Designing a nanobody against a UPF0102 protein

A loop phenylalanine, flanked by an arginine and a leucine, marks the site considered here on UPF0102 protein NCTC13150_00934 from Urinicoccus. All structures and binding outcomes are computed, and none comes from an experiment.

Target sequence: MNHISFGARGEEIAANYLSNLGYKILRRNYKNSIGELDIIALDGITLVVVEVKTRKNDRYGHAFEAVHESKQRKIKDTTLLFLQEEGNRFLECRFDVIEVYPYREKQCNHFIDAFW

Starting nanobody (VHH): QVQLVESGGGLVQAGGSLRLSCTASGYDISDDILAWYRQAPGKERELVAAISDNGRTRYADSVKGRFTISRDNTKNTVSLQMDSLKPEDTAVYYCNAQLFEEYTGSVREFWGQGTQVTVSS

A model of the two together, with the target as the first chain:
């Protein structure tokens, strides 16, 4: 049975959104000894690590939800190990957030360079 | 079997120009990120310029506005036009091709042997 969770559906929507923008999706749900990354992609020569936040349709508007500082550090450290093992040391690296609303007409809010 | 062969290096006066060319054989570079790196004596190898498969470019700050990277997939080549050369541009220049495999994140990478560029004052 191919039941997928709400979050996994959101990541698929985000990956398709990025592909339609011309990004290459390198990895999804990457894990190493330090942590996990939702999506690793290339935007030209820039490595883009994307944190995906999936939300149900809410009758009240949502402000952008920042990624907590401790999670930001985990993502950065996980990315550094990835770059050491498989990446190109001279590529630029960027951290994005995509908020996904699966039931809205516009499903993705893409926040480029959302944290550093 | 796969080779990247650089050409166009040499000795040039400060303020002059050179055009480096790199041709791949045994390998189609159309999907690769292509780059030029350089290494001066006693220094770390550094990125000079890169160009993606869809034509997006990046340059080191030290060469921006003076160097231009380009690719010609039909000739299986990447080139570096170097204008307004300075003595600090003196280095061995290396051609690089990288293919990032989708969904695995693996990198296939090839390097040329390098070509010397010497800029005299």
């Amino acid at each position: 049975m191919n039941h997928i969770s709400f979050g996994a559906r959101g990541e698929e929507i985000a990956a398709n959104y990025l592909s339609n923008l011309g990004y290459k999706i390198l990895r999804r749900n990457y894990k190493n000894s330090i942590g996990e990354l939702d999506i690793i992609a290339l935007d030209g020569i820039t490595l883009v690590v994307v944190e995906v936040k999936t939300r149900k349709n809410d009758r009240y508007g949502h402000a952008f939800e920042a990624v907590h500082e401790s999670k930001q550090r985990k993502i950065k450290d996980t990315t550094l190990l990835f770059l050491q093992e498989e990446g190109n040391r001279f590529l630029e690296c960027r951290f994005d957030v995509i908020e996904v609303y699966p039931y809205r007409e516009k499903q993705c809010n893409h926040f480029i360079d959302a944290f550093w | 079997q796969v080779q990247l062969v650089e050409s166009g290096g040499g000795l040039v006066q400060a303020g002059g120009s050179l055009r480096l060319s790199c041709t791949a054989s045994g390998y189609d570079i159309s999907d690769d990120i292509l780059a030029w790196y350089r290494q001066a004596p006693g220094k770390e190898r550094e990125l000079v310029a890169a160009i993606s498969d869809n034509g997006r470019t990046r340059y080191a700050d030290s060469v921006k506005g003076r160097f231009t990277i380009s690719r010609d997939n039909t000739k299986n080549t990447v080139s570096l036009q170097m204008d307004s050369l300075k003595p600090e541009d003196t280095a061995v220049y290396y051609c690089n091709a990288q293919l990032f495999e989708e969904y695995t994140g693996s990198v296939r990478e090839f390097w040329g042997q390098g070509t010397q560029v010497t800029v005299s004052s």

Numbering runs sequentially along each chain, without an antibody scheme. Mutations are always in the binder, and each variant is compared with the reference, the best design so far. The first reference is the starting nanobody, which the model cannot place reliably on the target.

1. What does E102D, a shorter acid in CDR3, do? Result: The variant is inferior by the score. Neither Glu102 nor Asp102 gives a dependable pose, so contacts cannot explain the difference.

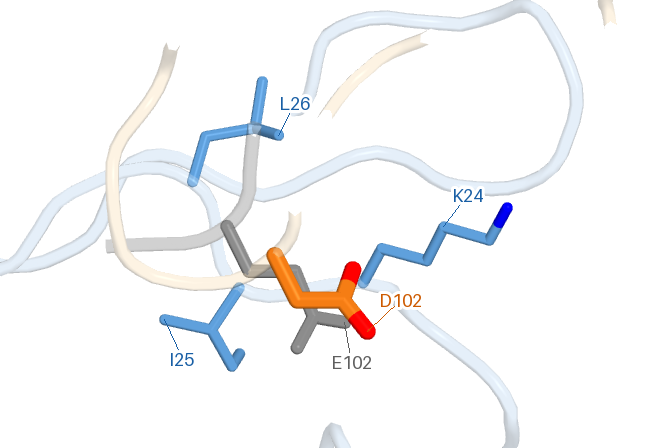
E102D near target Lys24, Ile25 and Leu26, with the old side chain gray, the new one orange and the target's residues blue. In every panel, a dashed line is a polar contact in that particular model; some don't hold up in repeat predictions, and the text doesn't count them.

2. How does F100S, replacing an aromatic ring in CDR3 with a small polar group, fare? Result: Computed binding goes down. The placement stays uncertain, leaving no particular contact to blame.

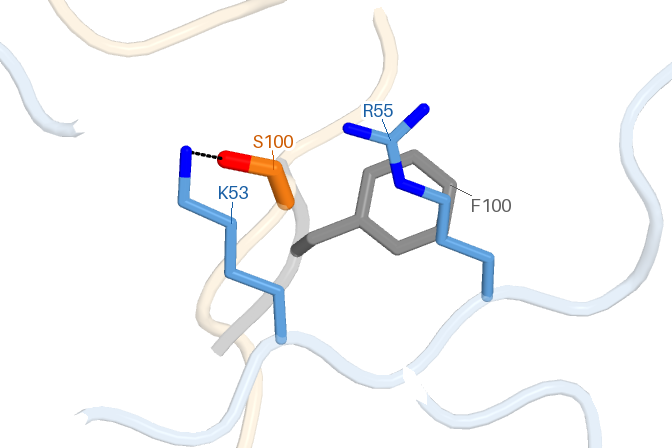
F100S with target Lys53 and Arg55, the old binder laid onto the new pose.

3. What follows from Q98N, which shortens an amide in CDR3? Result: The binder is less likely to bind, by the model. Again there is no trustworthy interface to interpret, and the starting design remains the reference.

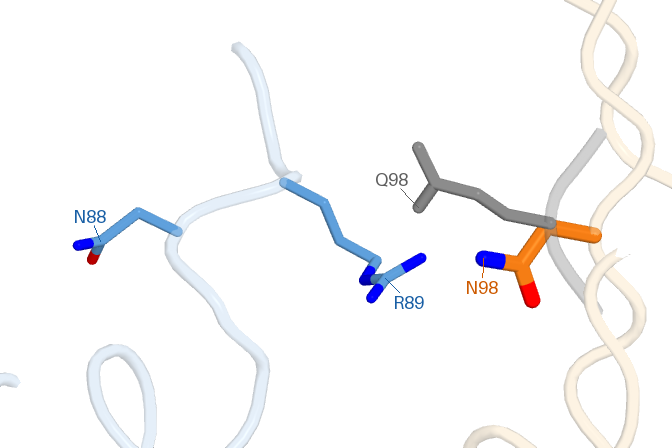
Q98N with target Asn88 and Arg89.

4. What happens when R56Q removes a positive charge from CDR2? Result: The modelled interface improves, and this variant becomes the reference. A credible pose appears, with Gln56 resting against target Ile45 and hydrogen-bonding to its backbone. A neutral amide suits an exposed loop backbone, but without an earlier pose it is unclear why arginine does less well.

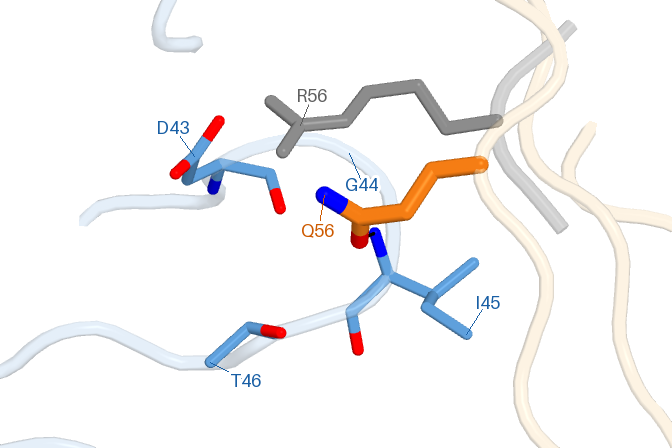
R56Q with target Asp43, Gly44, Ile45 and Thr46.

5. How does F100W, a larger ring system in CDR3, compare? Result: It is superior by the score and is carried forward. Phe100 lies against target Leu26, Leu42, Arg89 and Phe90; Trp100 keeps these partners and also reaches Glu86. The broader indole probably covers this largely hydrophobic patch more fully. The gain comes even though binder Gln56 loses its packing with Ile45 and binder Gln98 its hydrogen bond to Arg89.

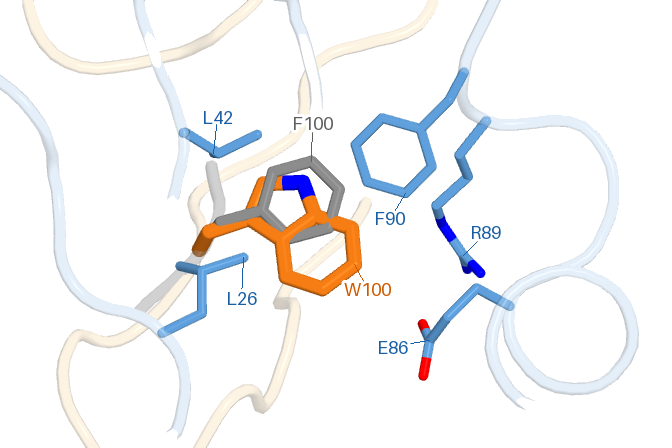
F100W with target Leu26, Leu42, Glu86, Arg89 and Phe90.

6. What is the effect of trimming a CDR2 side chain with R58S? Result: Computed binding goes up, making this the new reference. Ser58 touches target Ile45, Leu91 and Glu92, as Arg58 does, but gives up the salt bridge to Glu92. Meanwhile, binder Glu102 gains a hydrogen bond to the backbone of target Ile25. A small residue may let the binder settle more comfortably, outweighing the lost charge pair.

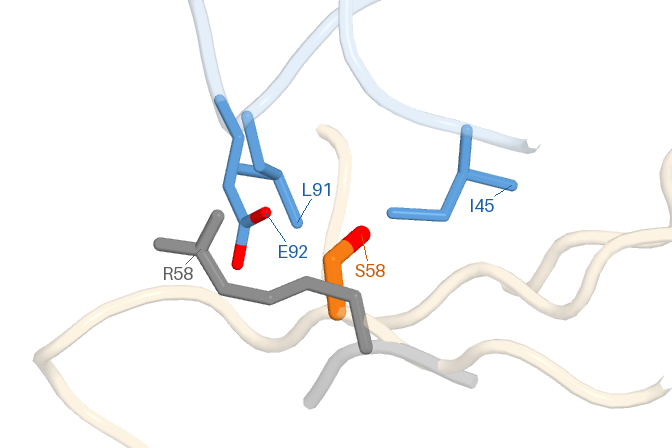
R58S with target Ile45, Leu91 and Glu92.

7. What comes of changing CDR3 with Q98E/Y103I/T104D? Result: The modelled interface deteriorates sharply. Glu98 turns a faint contact with target Arg89 into a salt bridge, the backbone of Asp104 bonds to target Arg27, and binder Ser58 bonds to Glu92. However, Tyr103's packing and backbone pairing with target Ile25 disappear, and Ile103 only grazes Ile25 and Leu26. The hydrogen bonds from binder Trp100 to Lys24 and binder Glu102 to Ile25 also go. Losing this hold on the target strand probably outweighs the gains, though no single mutation can be blamed.

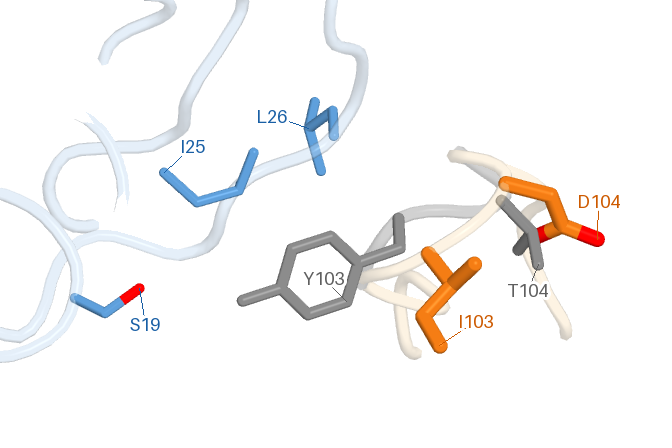
Y103I/T104D with target Ser19, Ile25 and Leu26.

8. Where does G105V, adding a branched side chain to CDR3, lead? Result: This variant is less likely to bind, by the model. Val105 keeps glycine's backbone bond to target Leu26 and adds packing with Leu26, Arg27, Phe82 and Glu86, while binder Thr104 also pairs with the Leu26 backbone. Yet binder Glu102 loses its bond to Ile25. The extra bulk may shift the loop at the expense of its existing grip.

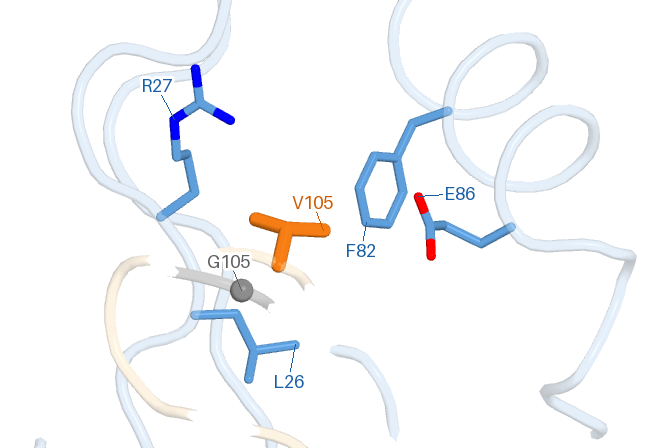
G105V with target Leu26, Arg27, Phe82 and Glu86.

9. How does A50L/Q56R/E102D, spanning CDR2 and CDR3, perform? Result: The combination is superior by the score and takes over as the reference. Leu50 sits against target Ile45, which alanine scarcely reaches. Gln56 has only glancing contacts by now, whereas the restored Arg56 forms a salt bridge with target Asp43 and bonds to its backbone. Asp102 keeps glutamate's contacts with Lys24 and Ile25 and adds a hydrogen bond to Ser19. Binder Tyr103 gains a bond to Asn16 and contact with Ser19, although Gly105 loses its pairing with Leu26. The credit cannot be divided, but Arg56 and Asp102 both fare less well in the starting background, suggesting that their value depends on the surrounding interface.

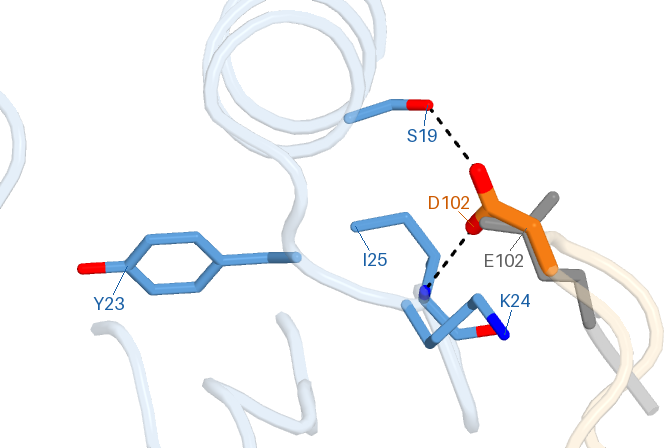
E102D with target Ser19, Tyr23, Lys24 and Ile25.

10. What does G105Y, an aromatic ring in place of the CDR3 glycine, bring? Result: Computed binding goes down. Gly105 only brushes target Ile25 and Leu26, while Tyr105 leans on Leu26 and Arg27. But the backbone bonds from binder Trp100 to Lys24 and binder Tyr103 to Ile25 are lost. As with valine, a side chain here seems to disturb neighbouring hydrogen bonds.

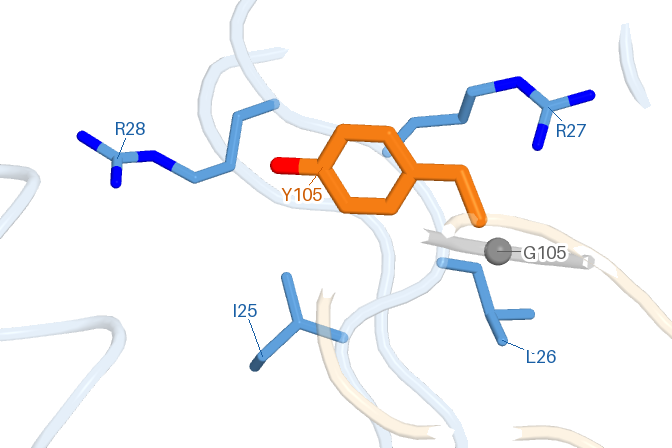
G105Y with target Ile25, Leu26, Arg27 and Arg28.

11. What about T104L, a more hydrophobic residue in CDR3? Result: The modelled interface deteriorates. Like threonine, Leu104 only skims target Ile25 and Leu26, and it adds just a faint touch on Arg27. Binder Asp102 loses its bond to Ser19, apparently with no useful packing in return.

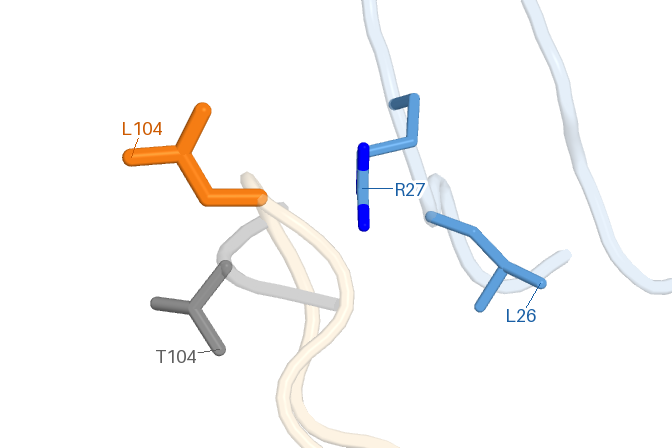
T104L with target Leu26 and Arg27.

12. How does the more flexible CDR2 side chain of L50M compare? Result: The variant is about level by the score, so Leu50 stays. Met50 keeps the contact with target Ile45 and extends to Phe90 and Leu91. Both side chains suit this nonpolar surface, and the contacts do not explain why the longer reach earns nothing.

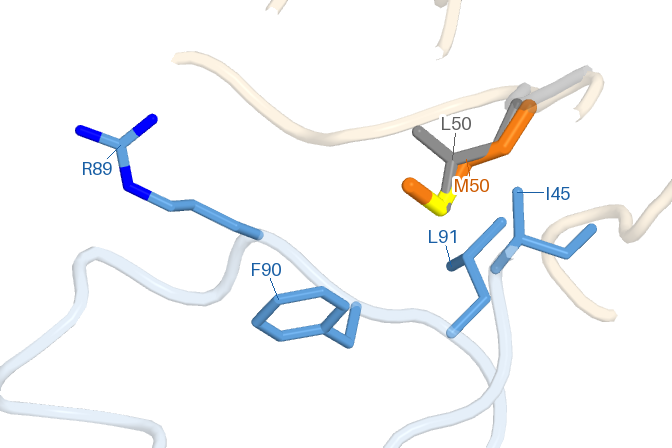
L50M with target Ile45, Arg89, Phe90 and Leu91.

13. What happens when Y59V/Q98L/Y103F strips polar groups from CDR2 and CDR3? Result: The binder is far less likely to bind, by the model. Phe103 still lies against target Ile25 but lacks the hydroxyl for bonding to Asn16, and it loses the Ser19 contact and the backbone pairing with Ile25. Leu98 presses against target Arg89, while binder Trp100 loses both that residue and its bond to Lys24. Val59, like tyrosine, hardly meets Leu91. Binder Ile33 also leaves Ile45, and new contacts from Leu50 to Leu91 and Ser58 to Glu92 do not compensate. A loosened CDR3 is a plausible cause, but the mutations are not separated.

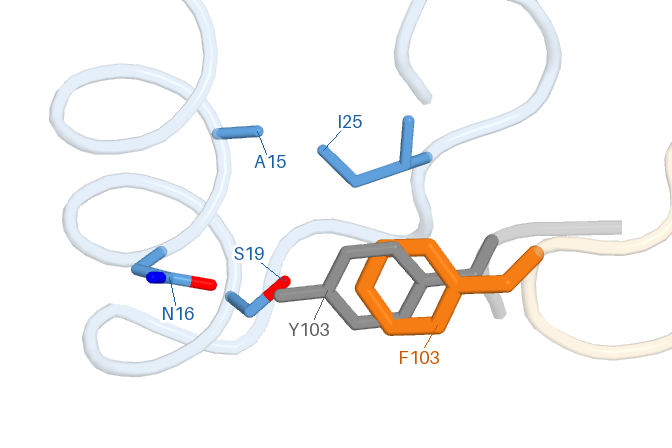
Y103F with target Ala15, Asn16, Ser19 and Ile25.

14. What is the outcome of E109Y, exchanging a CDR3 acid for an aromatic residue? Result: Computed binding goes down steeply. Glu109 forms a salt bridge with target Arg89, and with Tyr109 the model no longer settles on a reliable pose. Neutral tyrosine cannot replace that charge pair, which probably helps to anchor the binder.

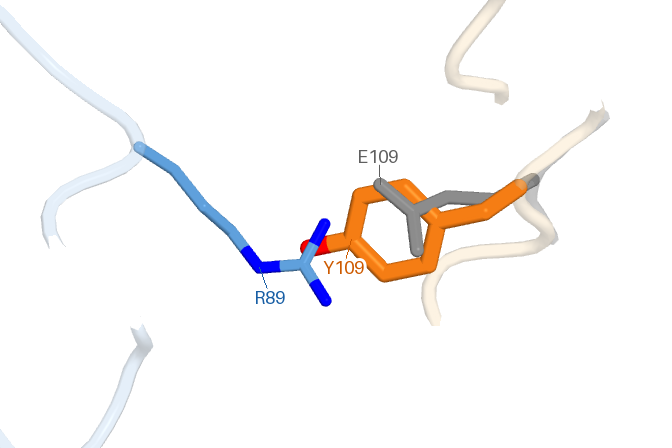
E109Y with target Arg89, the variant laid onto the earlier design's pose.

15. How does CDR2 respond to S52G/S58K/Y59R? Result: The variant is greatly inferior by the score. Ser52's packing against target Gly44 and Ser58's against Leu91 and Glu92 fade to marginal contacts, and Lys58 makes no salt bridge with Glu92. Arg59 finds no lasting partner, and binder Arg56 loses its bond to the Asp43 backbone. The loop seems to sit less closely. This fits the earlier preference for serine over a long basic residue at 58, without isolating it as the cause.

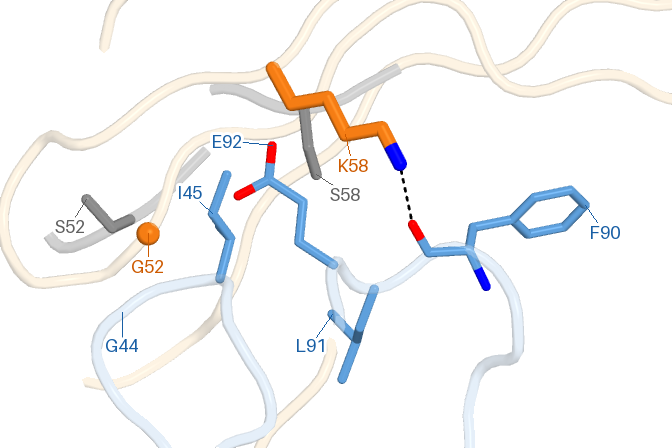
S52G/S58K with target Gly44, Ile45, Phe90, Leu91 and Glu92.

16. What does Y59A alone do in CDR2? Result: Computed binding is essentially unchanged, and the reference stands. Tyrosine and alanine both make only a slight contact with target Leu91, which binder Leu50 now also reaches. The ring seems dispensable, so its removal alone is unlikely to explain the large declines in variants 13 and 15.

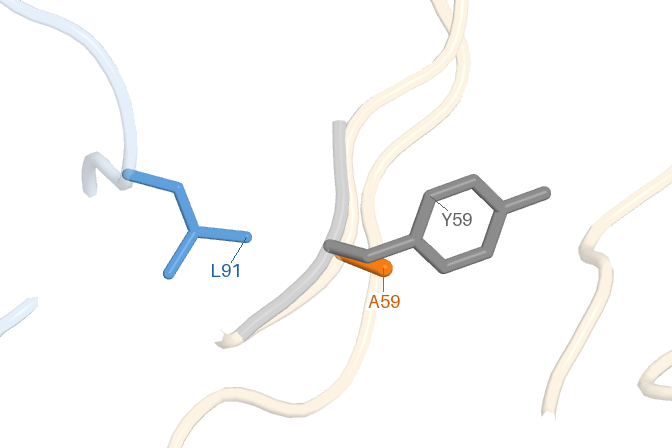
Y59A with target Leu91.

The best design overall is variant 9. It carries A50L/R58S/F100W/E102D relative to the start, with position 56 back to arginine. It is far superior to the starting nanobody by the score, and its interface is predicted with confidence.

Final sequence: QVQLVESGGGLVQAGGSLRLSCTASGYDISDDILAWYRQAPGKERELVALISDNGRTSYADSVKGRFTISRDNTKNTVSLQMDSLKPEDTAVYYCNAQLWEDYTGSVREFWGQGTQVTVSS

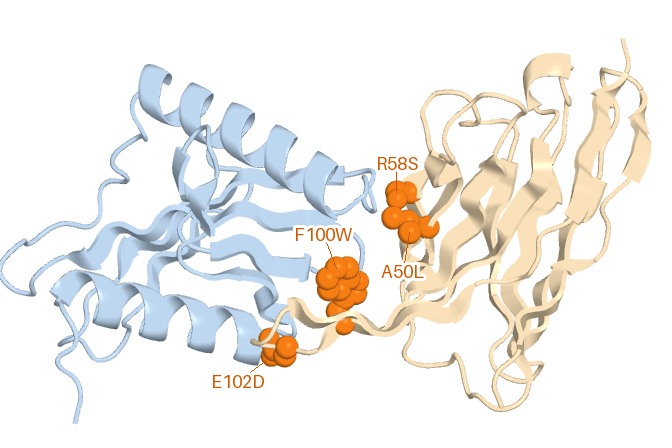
The whole final complex, with the target pale blue, the binder pale orange and the side chains that differ from the start as orange spheres.

What does this target want from a binder? The predictions favor a large aromatic residue at binder position 100, with tryptophan covering target Leu26, Leu42, Arg89 and Phe90, and an acid at 109 to pair with Arg89. They also favor a CDR3 hydrogen-bonded along target Lys24 and Ile25, with Asp102 reaching Ser19 and the Tyr103 hydroxyl reaching Asn16, though the support for those side chains comes from combined mutations.

In CDR2, the favored arrangement has leucine or methionine at 50 against target Ile45, serines at 52 and 58 close to the surface, and, in the final setting, Arg56 opposite Asp43. Ile33 in CDR1 also meets Ile45, and framework Leu47 rests on Arg89, Phe90 and Leu91; neither is varied here. Position 59 tolerates alanine.

The predictions argue against giving up the charge at 109, adding bulk at 105, or placing leucine at 104 or a long basic residue at 58. Extra packing or a new salt bridge does not pay in these models when it comes with the loss of CDR3's existing hydrogen bonds.